# Fitting an antibody to an acidic face of a VbhA antitoxin

A glutamate sat at the start of a helix, with antibody loops gathered around both its side chain and its backbone. It belonged to the target, an antitoxin VbhA family protein from Actinomycetes, and the binder was an antibody Fv. All structures and binding changes described here were computed, and none was confirmed by measurement.

Target sequence: MTGMQLEERWPDLFEGLDEGQRDRIIEACADNWHEGWEPNREDLAFLVMRVRGQITTQEYLHRILKRAGVDAVAAHV

Starting antibody: VH: QVQLQQSGAELVKPGASVKLSCKASGYDFTEYDMNWVRQRPEQGLEWIGWISPKNGETQYNEKFKGKATLTTDTSSSTAYMQLSRLTSEDSAVYFCARKGPGYGFAYWGQGTLVTVSA VL: DIVMTQSPATLSVTPGDRVSLSCRASQSIGMRLHWYQQKSHESPRLLIKYASTLESGIPSRFSGSGSGSDFTLSINSVEPEDVGVYYCQNYSRSGSTFGAGTKLELK

Numbering is sequential along each chain. Antibody residues are marked heavy or light, and unmarked residues belong to the target.

That glutamate was E19. In the starting model, heavy E31 and heavy D33 made backbone hydrogen bonds with it, while heavy K99 and light R93 lay against it. Nearby, heavy K54 paired with D18, light R32 with E27, and light K49 with E8. A script chose substitutions, and each design was built on and compared with the incumbent, the best design so far.

## Heavy K99R + light Y50W

For heavy K99R + light Y50W, the model expected binding to rise sharply. In CDR-H3, heavy K99 had formed a salt bridge with D23. The arginine bridged to E7 and E19 instead, plausibly because its broad charged tip can reach between carboxylates. In CDR-L2, light W50 rested on M4 as the tyrosine had.

Elsewhere, heavy G102 lost a backbone hydrogen bond to E7, and light E55 no longer crowded the like-charged E8. The credit could not be divided between the substitutions, and both entered the new incumbent.

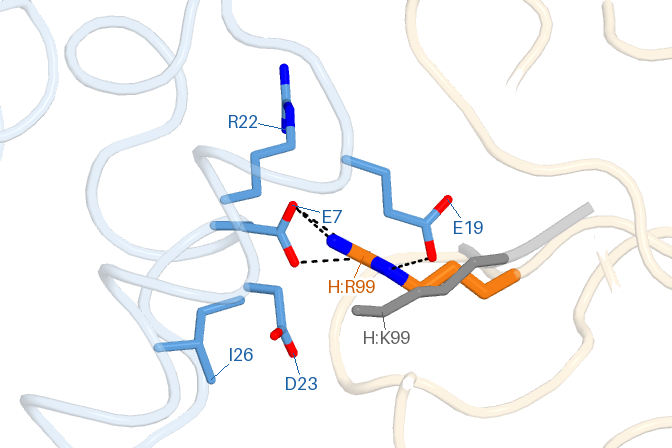
Heavy K99R near E7, E19, R22, D23 and I26, with the old side chain gray, the new one orange and target residues blue. Throughout, dashed lines are the polar contacts of just the one model drawn; the text counts only contacts that most of the models share.

## Heavy G102H + light R93L

The next design, heavy G102H + light R93L, was predicted to be a much looser binder than the incumbent. Heavy G102 had only grazed Q5 and E7, while light R93, in CDR-L3, had lain across E19, G20 and D23. The variant could not be placed reliably on the target. Histidine may have crowded the loop, or leucine may have suited the acidic patch poorly.

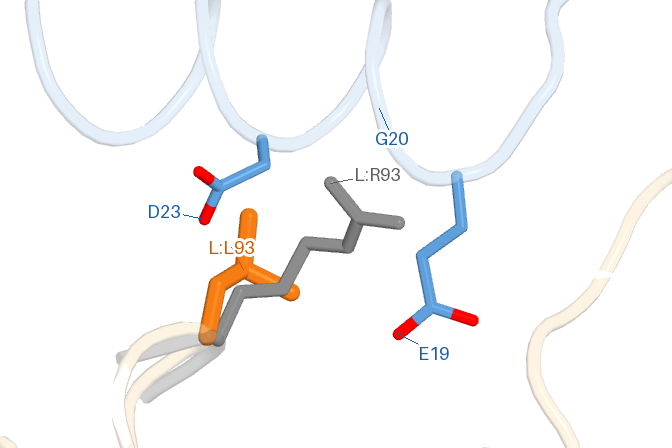
Light R93L laid onto the earlier design's pose, beside E19, G20 and D23.

## Heavy E31L

Next to the incumbent, the heavy E31L variant bound better in the prediction. This CDR-H1 glutamate had touched G16 and shared a backbone hydrogen bond with E19, though its original salt bridge to R22 was already gone. Leucine kept both contacts and added packing on D18, and heavy G102 regained its bond to E7.

Removing a negative charge near D18 while offering a nonpolar surface probably helped. This design became the incumbent.

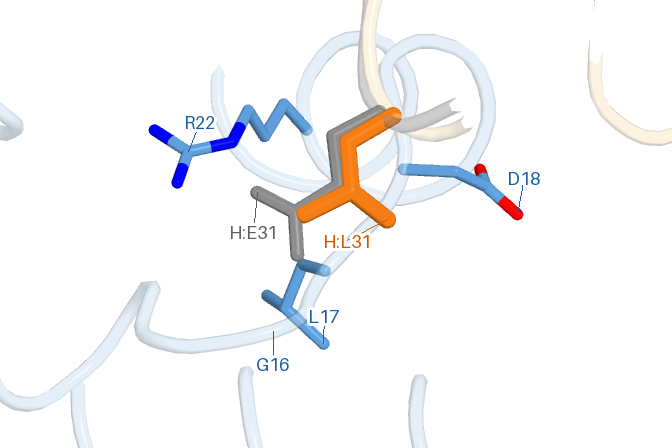
Heavy E31L beside G16, L17, D18 and R22.

## Heavy R99Y + light R93Y

After heavy R99Y + light R93Y, predicted binding was greatly reduced. Heavy R99 had bridged to E7 and leaned on E19, and light R93 had covered the stretch from E19 to D23. No dependable complex emerged for the variant. Losing both positive charges against so acidic a surface was a likely cause, although the bulky rings may also have interfered.

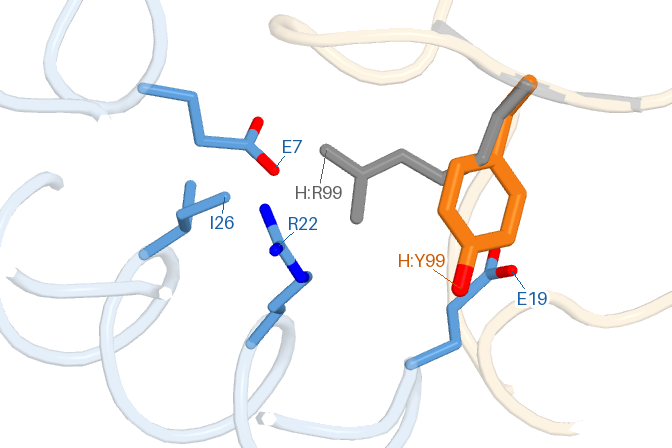
Heavy R99Y laid onto the earlier design's pose, near E7, E19, R22 and I26.

## Heavy D33G + heavy P101E

With heavy D33G + heavy P101E, the model expected binding to fall steeply. Glycine at heavy 33 kept the backbone bond to E19 and removed a like-charge pairing, but gave up packing there. Heavy P101 had rested on E8. Its replacement touched Q5, E7 and E8 and hydrogen-bonded to the E8 backbone, while putting a negative charge beside that acid.

Contacts appeared elsewhere, including a salt bridge from light R32 to D31, but heavy G102 and heavy Y103 lost hydrogen bonds to E7 and D23. Repulsion and more flexible loops may have outweighed the additions.

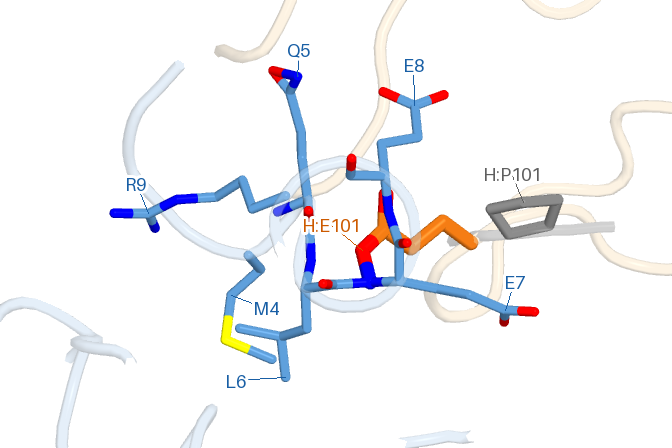
Heavy P101E beside the target segment from M4 to R9.

## Heavy Y103F

Heavy Y103F produced a looser predicted binder than the incumbent. By this stage, the CDR-H3 tyrosine hydrogen-bonded to D23 and packed on D23 and I26. Phenylalanine kept only I26. Since the hydroxyl was the sole difference, the position appeared to benefit from a polar group able to engage the acid.

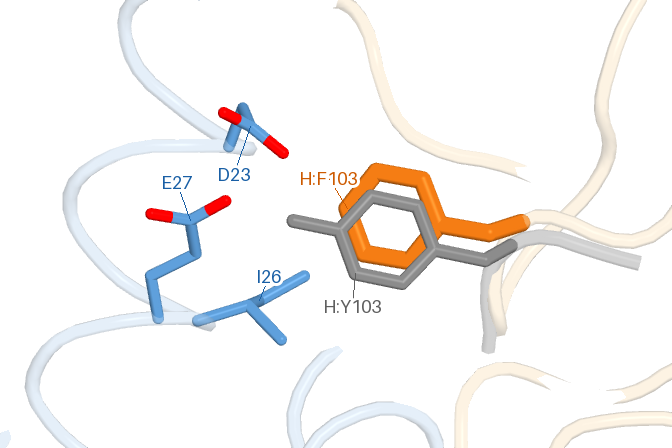
Heavy Y103F near D23, I26 and E27.

## Light Y91F

Compared with the incumbent, the light Y91F variant was modelled as binding worse. The CDR-L3 tyrosine had only brushed E19, and phenylalanine made no consistent target contact. A polar tip may have mattered near the glutamate, but so faint a contact did not fully explain the loss.

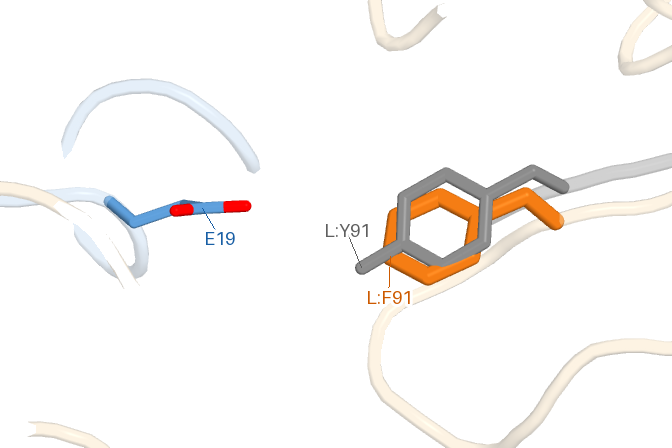
Light Y91F near E19.

## Light S52T + light R93N

Following light S52T + light R93N, computed binding was much reduced. Light S52, in CDR-L2, had scarcely reached T2 and G3, and threonine added a hydrogen bond to T2. Heavy P101 also picked up E7. The shorter, neutral light N93, however, kept D23 while losing E19 and G20. That lost reach and charge seemed the likelier cause, though the pair did not isolate it.

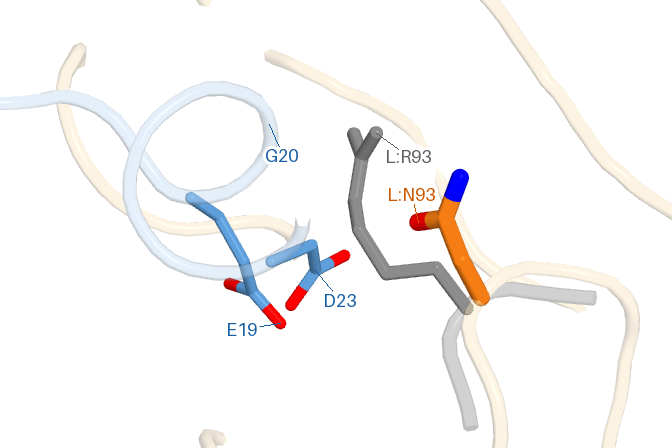
Light R93N beside E19, G20 and D23.

## Heavy G100L + light S52D

For heavy G100L + light S52D, the model expected a large drop in binding. Both original residues had been marginal contacts, heavy G100 near E7 and light S52 near T2 and G3. The variant's placement was too uncertain to interpret. CDR-H3 may have needed glycine for its shape, and another negative charge may have been unwelcome.

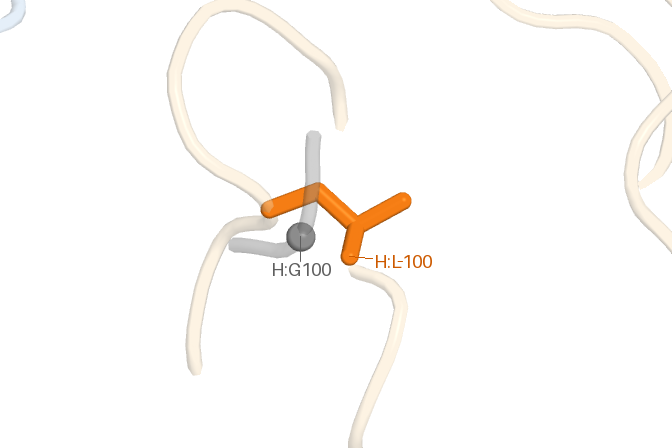
Heavy G100L laid onto the earlier design's pose, with no target residue close enough to be drawn.

## Light R32H + light Y91R

The design carrying light R32H + light Y91R came out as a looser predicted binder than the incumbent. In CDR-L1, histidine reduced the salt bridge with E27 to a hydrogen bond. Meanwhile, light R91 turned the tyrosine's faint contact with E19 into a salt bridge. The lost pairing may have been worth more than the new one.

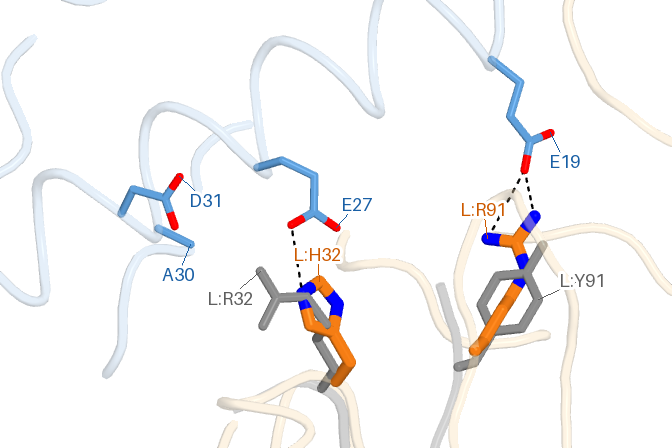
Light R32H + light Y91R near E19, E27, A30 and D31.

## Light S52N

Next to the incumbent, the light S52N variant was predicted to bind about equally well. Serine's slight contact with T2 and G3 disappeared, suggesting that it had contributed little. This also strengthened the suspicion that light R93N had caused the earlier loss. The incumbent kept its serine.

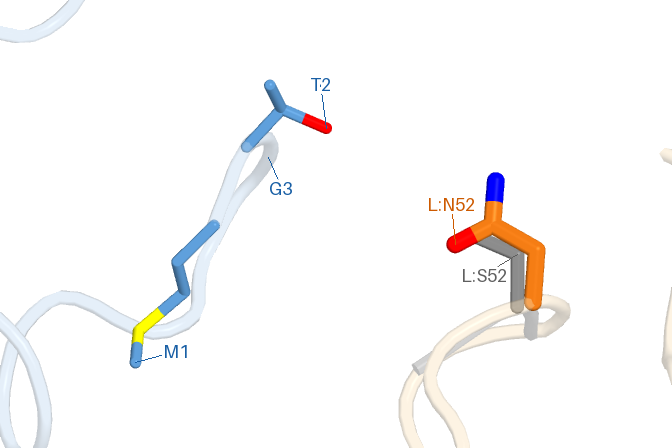
Light S52N near M1, T2 and G3.

## Heavy Y103R + light Y91R

After heavy Y103R + light Y91R, predicted binding improved. Heavy R103 replaced the tyrosine's hydrogen bond to D23 with salt bridges to D23 and E27, and still packed on I26. Arginine's hydrocarbon stem and charged tip seemed to supply both things this spot favored.

Light R91 again bridged to E19, this time with light R32 intact, and heavy R99 gained packing on R22. Neither substitution was tested alone, and both passed into the new incumbent.

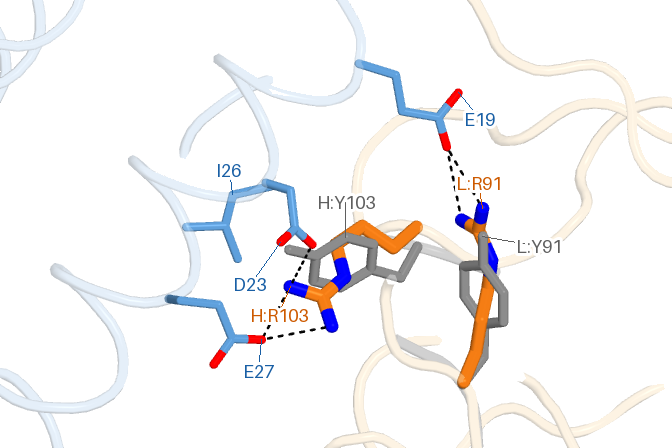
Heavy Y103R + light Y91R near E19, D23, I26 and E27.

## Heavy K54Y + light W50Y

With heavy K54Y + light W50Y, the model expected binding to fall a long way. Heavy K54, in CDR-H2, had packed and paired with D18, while light W50 now covered M4 and I26. No trustworthy binding arrangement was found. Tyrosine at light 50 had been tolerated in the starting antibody, which cast some suspicion on the lost lysine, but either change could have contributed.

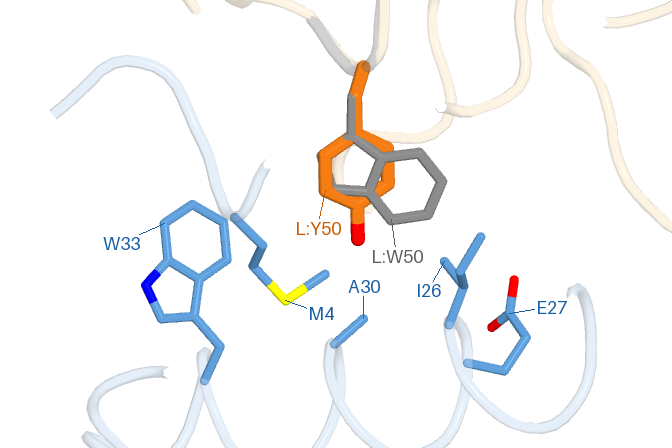
Light W50Y laid onto the earlier design's pose, near M4, I26, E27, A30 and W33.

## Heavy Y32F + heavy K54L

Heavy Y32F + heavy K54L gave a weaker predicted binder than the incumbent. Heavy F32 still lay against R22 but lacked the tyrosine's hydrogen bond. Heavy L54 likewise touched D18 without the salt bridge, and light M31 lost contact with W33. Packing alone apparently could not replace the polar interactions.

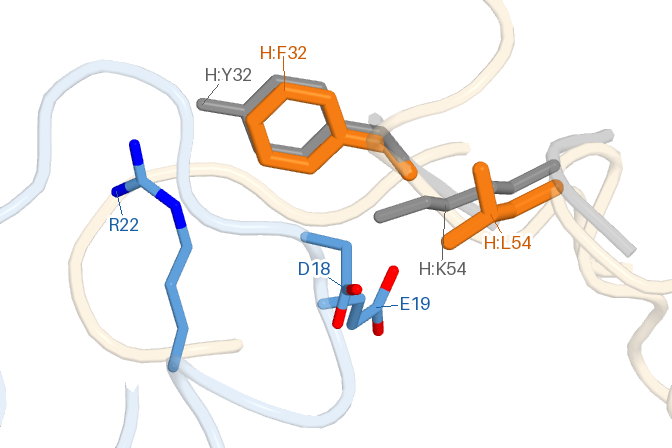
Heavy Y32F + heavy K54L near D18, E19 and R22.

## Heavy P101I + light T53F

Set against the incumbent, the heavy P101I + light T53F variant bound worse in the model. Isoleucine sat on E8 as proline had, while light F53 extended the threonine's Q5 contact to T2 and M4. Heavy R99 and light R93 gained salt bridges with D23, but heavy Y32 and heavy R99 both let go of R22. The interface seemed to have shifted at a net cost, and the incumbent stayed.

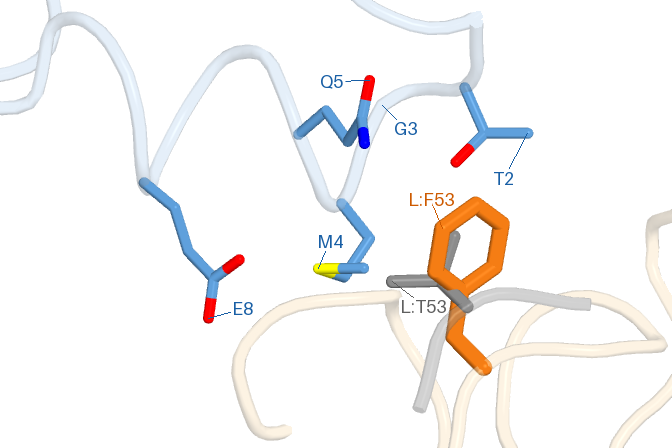
Light T53F near T2, G3, M4, Q5 and E8.

## The final design

The best design carried heavy E31L + K99R + Y103R and light Y50W + Y91R. It was predicted to bind far better than the starting antibody, with moderate confidence in the modelled interface.

Final antibody: VH: QVQLQQSGAELVKPGASVKLSCKASGYDFTLYDMNWVRQRPEQGLEWIGWISPKNGETQYNEKFKGKATLTTDTSSSTAYMQLSRLTSEDSAVYFCARRGPGRGFAYWGQGTLVTVSA VL: DIVMTQSPATLSVTPGDRVSLSCRASQSIGMRLHWYQQKSHESPRLLIKWASTLESGIPSRFSGSGSGSDFTLSINSVEPEDVGVYYCQNRSRSGSTFGAGTKLELK

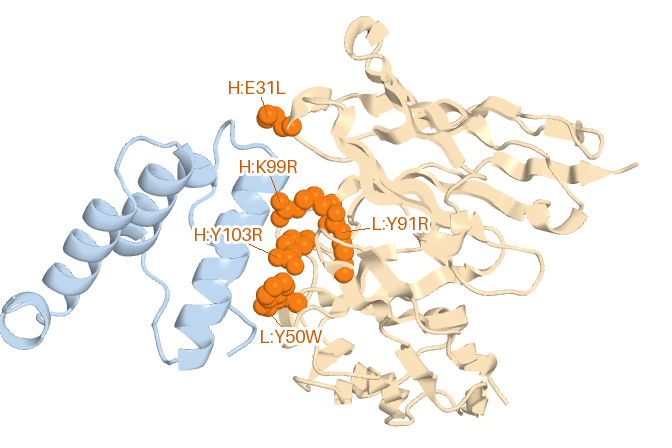
The whole final complex, with the target pale blue, the binder pale orange and side chains that differ from the start as orange spheres.

## What this target wants

The predictions favored long, positive side chains facing the target's acids: heavy R99 at E7, heavy R103 at D23 and E27, heavy K54 at D18, light R91 at E19, light R32 at E27, and light R93 near D23. Much of that evidence came from paired substitutions, so the pattern was firmer than any single assignment.

Around those charges, the models favored leucine at heavy 31 against G16 and D18, tyrosine at heavy 32 for R22, and tryptophan at light 50 over M4 and I26. The glycine-proline-glycine stretch at heavy 100 to 102 appeared best left alone.

The predictions argued against neutralizing the basic residues, adding acid beside E8, and stripping polar tips from heavy 103 or light 91. Extra contacts near the target's N-terminus did not rescue designs that gave up interactions along the helix from E19 to E27.